# Substitutions in a nanobody against a pentapeptide repeat protein

The nanobody covered a patch of strands and loops on a pentapeptide repeat-containing protein from Enterobacteriaceae. This surface combined a tyrosine and aliphatic side chains with accessible loop backbone and several charged residues. All structures and outcomes were computed, and none was measured experimentally.

Target sequence: MARNKKSKNAFSYNNRDVASRNFINKNFNKTHSYHSNFFQSKFTNTSFIGASLKWCNFTGSLFQSSLLRGVLFRGGSLRHVVFKECIINACDLDRCKTEGLMIDKCYIVREGANKSLI

Starting nanobody: QVQLQESGGGLVQAGGSLRLSCAASGRTSRRFAMGWFRQAPGKEREFVAAVILSVGETYYADSVKGRFTISRDNAKNTVFLQMNSLKPEDTAVYYCAGGRGNIDINRADSYNYWGKGTQVTVSS

Folding the sequences together gives this model.
Amino acid sequence: MARNKKSKNAFSYNNRDVASRNFINKNFNKTHSYHSNFFQSKFTNTSFIGASLKWCNFTGSLFQSSLLRGVLFRGGSLRHVVFKECIINACDLDRCKTEGLMIDKCYIVREGANKSLI
Amino acid sequence: QVQLQESGGGLVQAGGSLRLSCAASGRTSRRFAMGWFRQAPGKEREFVAAVILSVGETYYADSVKGRFTISRDNAKNTVFLQMNSLKPEDTAVYYCAGGRGNIDINRADSYNYWGKGTQVTVSS
């Protein structure tokens, strides 16, 4: 029996260049990725429950049909990011760059701690 | 067009339980959310609970966590609100609400469809 707790499902990027990647049906739950570059990446049908993605660059990225619950974006860039058909629950956008951030056909949920949301 | 029909309200003593139902008819999409709001006399409508039908994610106001449970019947686009350990301050008209994406789940003004409401009265 293979457990899906290994490095793939707990993708953690620390100070890495991960630009222009296409993540489909991935599980980023409880990952810790810091100071990493996801410039113009796509996340489709992907889960981010409890992920800590502080100081990461998501400029120009697309999150489509994805679940974001308790995600810490703090200090990163969400410039020109599109969230399309996502559930966005209790995510921390404090100190993020958000110019051009677009939310389209999403469910926004505010639970728990102080969270910034556009 | 979606129509919402509540049922199950009534009078109950403090500490008692009630189960509310809300059936949605008409064109619902996979991105449909359904929820419950309540309004006591002289107060604003306040969020109680919601569920996103496509994925089953549930959300609760702090004042009802641990006492109320929202659930759904996937086959019938129906949601239920099981209300246990009722208190006099739970007395209100309970409204079923529904809506599609770009909804702030906790805000009444984000929802597009509303039922007529059902009275819940909790006596001391």
């Amino acid at each position: 029996m293979a457990r899906n707790k290994k490095s793939k499902n707990a993708f953690s990027y620390n100070n890495r260049d991960v630009a222009s990647r296409n993540f489909i049906n991935k599980n980023f739950n409880k990952t810790h990725s810091y100071h990493s570059n996801f410039f113009q990446s796509k996340f489709t049908n992907t889960s981010f429950i409890g992920a800590s993605l502080k100081w990461c660059n998501f400029t120009g990225s697309l999150f489509q049909s994805s679940l974001l619950r308790g995600v810490l974006f703090r200090g990163g860039s969400l410039r020109h990011v599109v969230f399309k058909e996502c559930i966005i629950n209790a995510c921390d956008l404090d100190r993020c760059k958000t110019e051009g951030l677009m939310i389209d056909k999403c469910y926004i949920v505010r639970e728990g701690a102080n969270k910034s949301l556009i | 067009q979606v129509q919402l029909q509540e049922s199950g309200g009534g009078l109950v003593q403090a500490g008692g339980s009630l189960r509310l139902s809300c059936a949605a008819s008409g064109r619902t999409s996979r991105r449909f959310a359904m929820g419950w709001f309540r309004q006591a006399p002289g107060k604003e409508r306040e969020f109680v609970a919601a569920v996103i039908l496509s994925v089953g994610e549930t959300y609760y106001a702090d004042s009802v966590k641990g006492r109320f449970t929202i659930s759904r019947d996937n086959a019938k686009n129906t949601v239920f609100l099981q209300m246990n350990s009722l208190k006099p301050e739970d007395t209100a008209v309970y409204y079923c609400a529904g809506g599609r994406g770009n909804i702030d789940i906790n805000r009444a003004d984000s929802y597009n469809y509303w039922g007529k409401g059902t009275q819940v009265t909790v006596s001391s």

Residues were numbered sequentially along each chain, without an antibody numbering scheme. Initially, all three of the binder's complementarity-determining regions (CDRs) met target Y107, and CDR3 paired its backbone with target C106 and I108. Each variant was compared with its parent, the best design up to that point.

## R31K+R100G+D104S+I105L

The R31K+R100G+D104S+I105L variant was predicted to bind more weakly than the starting design. In the parent, binder R31 and I105 lay against target Y107, R100 grazed it, and binder D104 formed a salt bridge with target R110. Serine could not retain that charge pairing, but the variant had no reliable pose and no single substitution could be blamed.

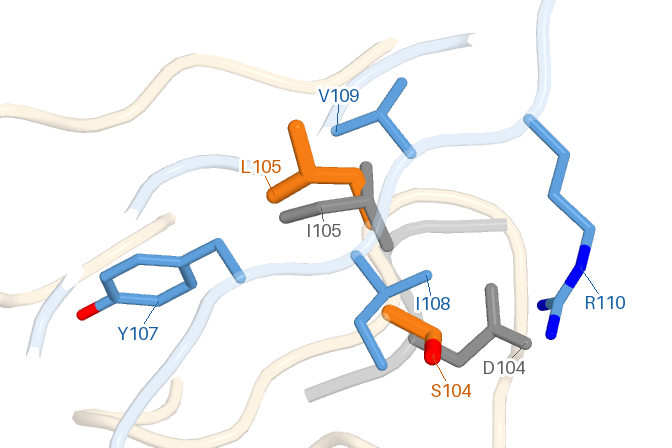
I105L and D104S overlaid on the parent's pose near target Y107 to R110, with old side chains gray, new ones orange and target residues blue. Here and below, any dashes link polar atoms that lie close in one sampled model; the discussion ignores those that don't recur across predictions.

## Y59I

With Y59I, computed binding went down. The CDR2 tyrosine had rested on target V109 and E111. The variant could not be placed with confidence, but isoleucine may have lacked the reach and broad face of the ring.

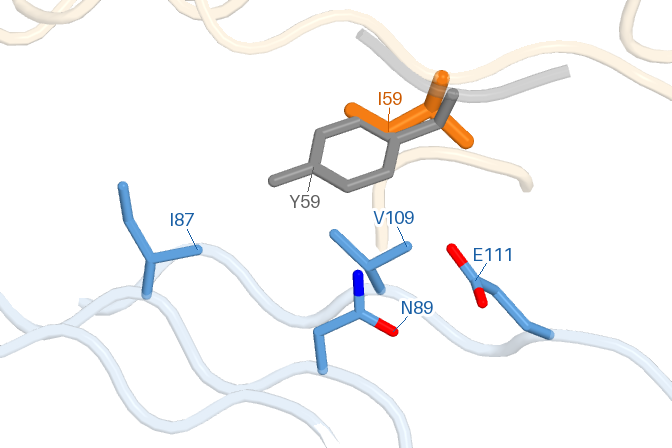
Y59I with target I87, N89, V109 and E111.

## I105F

I105F weakened the modelled interaction. In CDR3, the isoleucine had packed against target Y107, I108 and V109 while its backbone hydrogen-bonded to I108. No dependable pose emerged; a rigid aromatic ring possibly fitted poorly so close to the paired backbones.

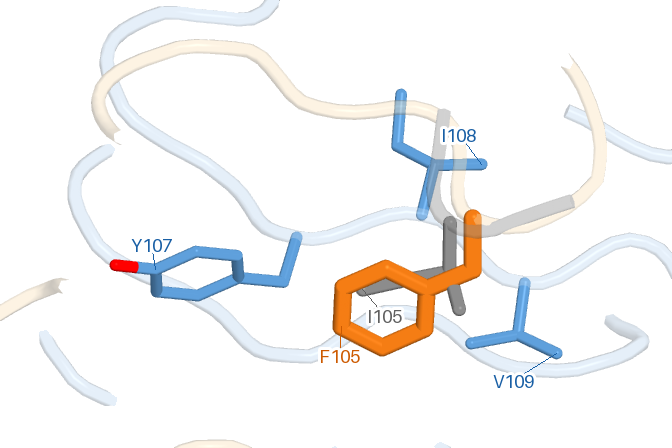
I105F beside target Y107, I108 and V109.

## I103V+D104Y+I105L+N106E

The I103V+D104Y+I105L+N106E variant was expected to be a much stronger binder and became the parent. Binder V103 retained the backbone hydrogen bonds to target C106 and I108 and the packing on Y107. Binder L105 kept its backbone bond to target I108 but packed only on Y107 and V109.

D104Y exchanged the salt bridge to target R110 for packing on I108, and N106E gave up a hydrogen bond to the R110 backbone. Nearby, binder N102 gained packing on target I103 and lost its backbone-to-backbone bond with C106. Covering nonpolar surface with tyrosine may have outweighed the lost polar contacts, although no variant isolated that substitution.

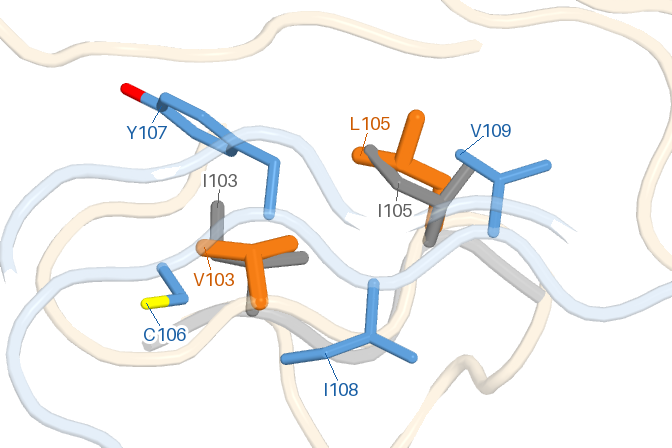
I105L and I103V along target C106, Y107, I108 and V109.

## F32R+V55W+N102Y+V103L

Computed binding fell sharply from the new parent with F32R+V55W+N102Y+V103L. Binder N102 and V103 had hydrogen-bonded to the target backbone, the backbone of F32 had bonded to target Y107, and V55 had only brushed target I87. Larger side chains might have pushed CDR3 away, but without a credible pose the cause remained open.

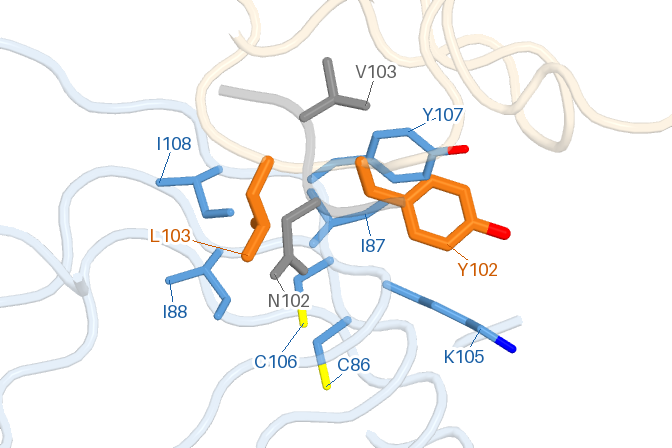
N102Y and V103L superimposed on the parent's pose, near target I87 and K105 to I108.

## N102I

N102I alone was predicted to bind far more weakly. The asparagine had hydrogen-bonded to the backbone of target I103, K105 and C106 and packed on target I103 and D104. The variant's placement was uncertain, but an isoleucine side chain cannot form hydrogen bonds, suggesting that the amide anchored CDR3.

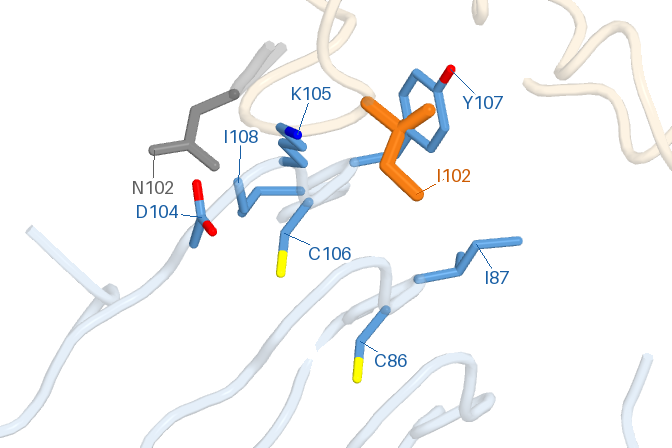
N102I laid onto the parent's pose beside target D104, K105 and C106.

## I52D

The modelled interaction became much weaker with I52D. This CDR2 isoleucine had packed on target I87 and Y107. No reliable complex was obtained, plausibly because a carboxylate would have had to shed water against a largely nonpolar patch.

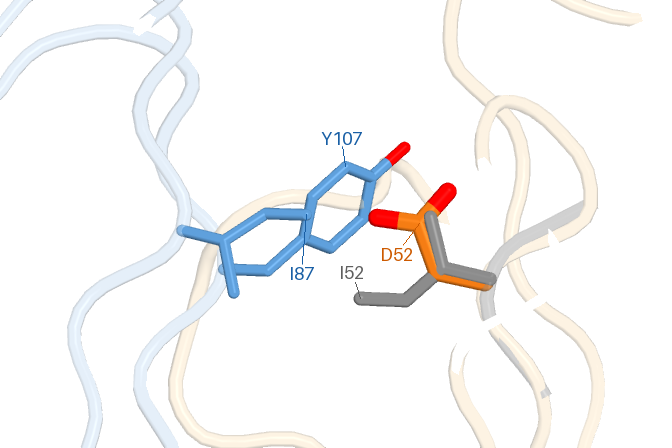
I52D overlaid on the parent's pose with target I87 and Y107.

## L105R

L105R was expected to give a far weaker binder. The leucine had contacted target Y107 and V109, with its backbone bonded to I108. The variant could not be positioned confidently; a long, charged side chain probably suited this site poorly, in keeping with a preference for aliphatic residues.

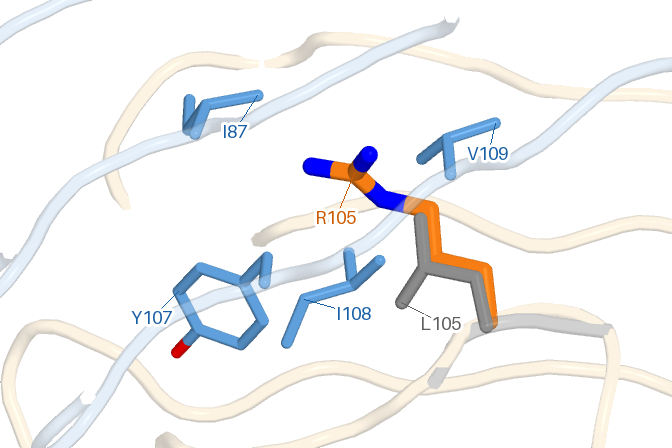
L105R placed on the parent's pose among target I87, Y107, I108 and V109.

## R31Q+F32L+E57K+Y59R

R31Q+F32L+E57K+Y59R lowered computed binding greatly. In the parent, binder R31 packed on target E85, K105 and Y107 and hydrogen-bonded to the K105 backbone. The backbones of binder R31 and F32 bonded to target Y107, while binder Y59 met target V109 and E57 skimmed target L67 and I87. Lost packing at binder positions 31 and 59 may have contributed, but no trustworthy pose was available to check this.

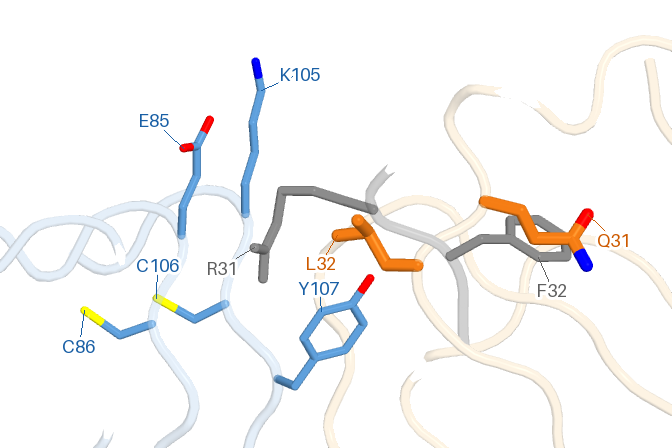
R31Q and F32L overlaid on the parent's pose near target E85, K105 and Y107.

## I52V

The I52V variant was predicted to bind more weakly. Valine kept the contact with target Y107 but no longer packed on I87. Being one carbon smaller, it was apparently too short to span both residues.

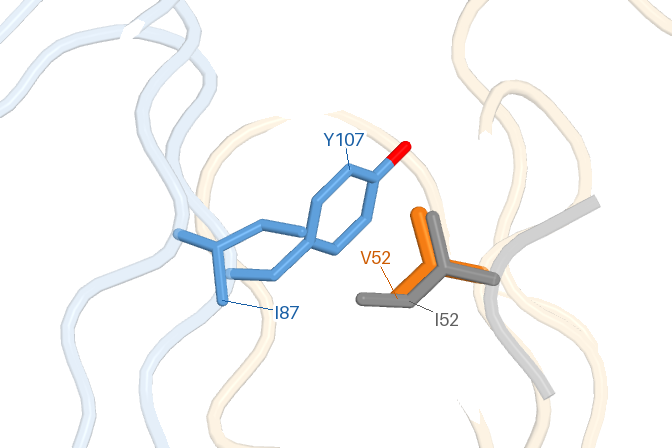
I52V with target I87 and Y107.

## E106D

E106D made the modelled interaction weaker. The glutamate had made glancing contact with target V109, R110 and E111, whereas aspartate brushed only R110. Binder R107 also came close to target R110, so repulsion between the arginines may have accounted for the decline.

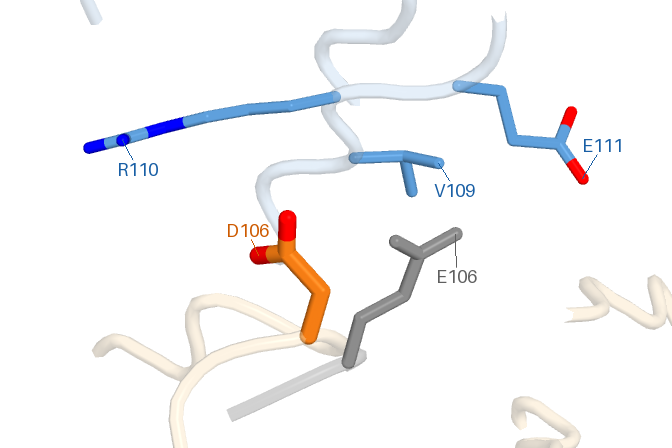
E106D near target V109, R110 and E111.

## R31L+I52L+V103Y+E106D

Much weaker binding was predicted for R31L+I52L+V103Y+E106D, whose pose remained unresolved. Leucine could not reproduce the side-chain hydrogen bond from binder R31 to target K105, and I52L reshaped a residue that had met target I87 and Y107. Tyrosine at binder position 103 might have crowded the backbone pairing with target C106 and I108. Only E106D had been tested alone, so the shares of the others were unknown.

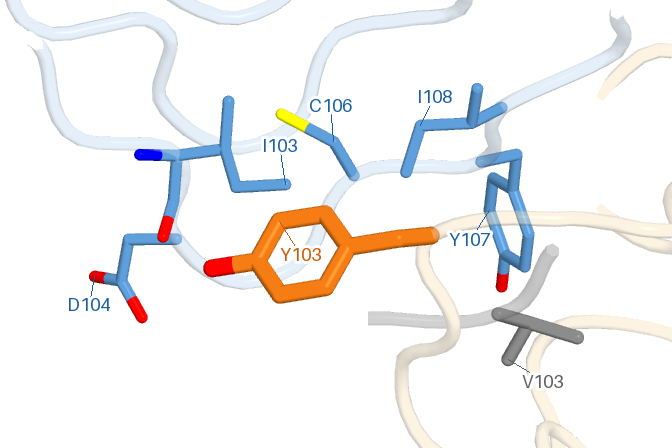
V103Y superimposed on the parent's pose with target I103, D104 and C106 to I108.

## G101I

Computed binding dropped steeply with G101I. The CDR3 glycine had lain at the edge of contact with target K105 and C106. No convincing pose was found; a branched side chain may have lacked room or prevented a loop conformation accessible to glycine.

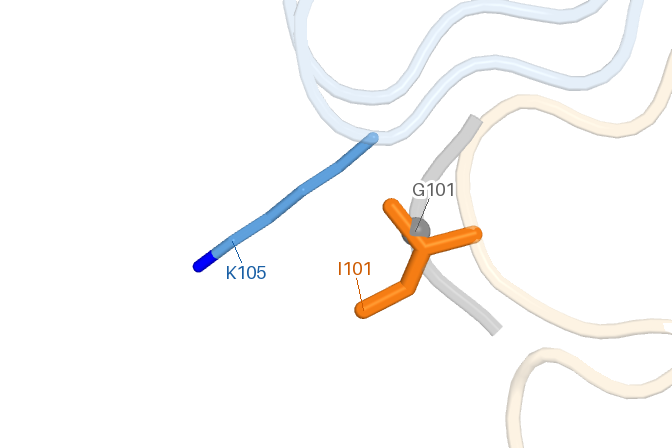
G101I beside target K105.

## I52F

I52F left computed binding essentially unchanged, and the parent was retained. Phenylalanine preserved the packing on target I87 and Y107 and also reached V109. The site thus seemed to accept a larger hydrophobic residue, without net benefit from the added contact.

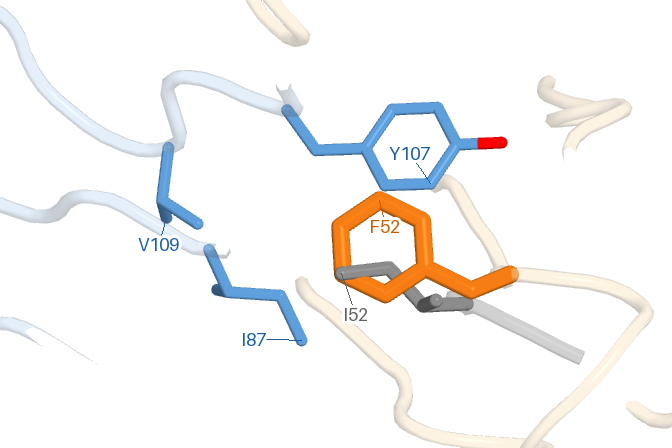
I52F with target I87, Y107 and V109.

## R30Y

The R30Y variant was predicted to bind more tightly and was carried forward. Neither arginine nor tyrosine at this CDR1 position made a persistent target contact. Elsewhere, binder framework residue D62 gained a salt bridge with target R110. The effect may have been indirect, but the contacts did not show how it arose.

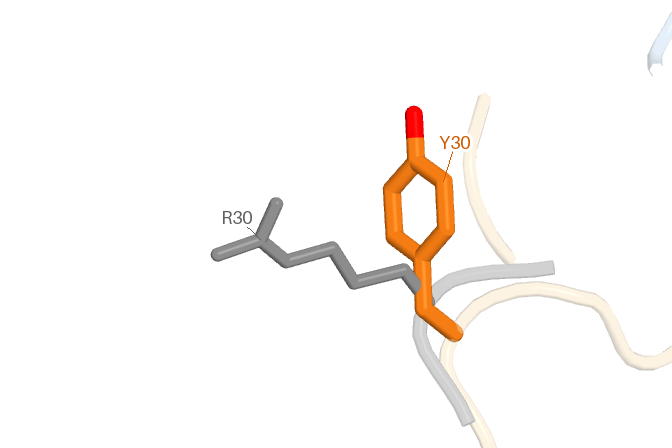
R30Y, with no target residue near enough to be drawn.

## R30Y+I103V+D104Y+I105L+N106E

The best design overall carried R30Y+I103V+D104Y+I105L+N106E and was expected to be a much stronger binder than the starting nanobody.

Final sequence: QVQLQESGGGLVQAGGSLRLSCAASGRTSYRFAMGWFRQAPGKEREFVAAVILSVGETYYADSVKGRFTISRDNAKNTVFLQMNSLKPEDTAVYYCAGGRGNVYLERADSYNYWGKGTQVTVSS

In its confidently modelled interface, binder Y104 packed on target I103, I108 and E111 and hydrogen-bonded to the L117 backbone. Binder D62 and E106 formed salt bridges with target R110, as did binder R107 with target E111, although binder K65 placed a like charge near R110.

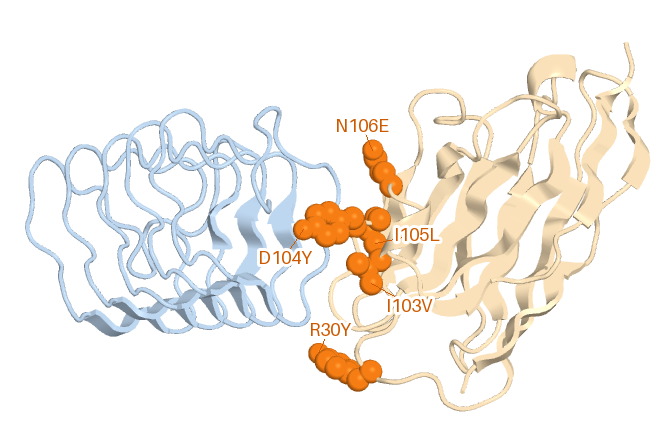
The whole final complex, with the target pale blue, the binder pale orange and side chains that differ from the start as orange spheres.

Overall, the predictions favored a CDR3 that paired with the backbone of target C106 and I108. On the binder, this went with glycine at 101, asparagine at 102 and aliphatic residues at 103 and 105, with Y104 and E106 supported as part of a combination. They also favored a hydrophobic residue at 52 long enough to span target I87 and Y107, tyrosine at 59 against target V109, and tyrosine at 30 for reasons that remained unclear. Binder R31 contacted target K105 and Y107, but was never tested alone. The predictions disfavored aspartate at 52 and arginine at 105, where the target is nonpolar, as well as phenylalanine at 105, isoleucine at 59, 101 or 102, and shortening the side chain at 52 or 106.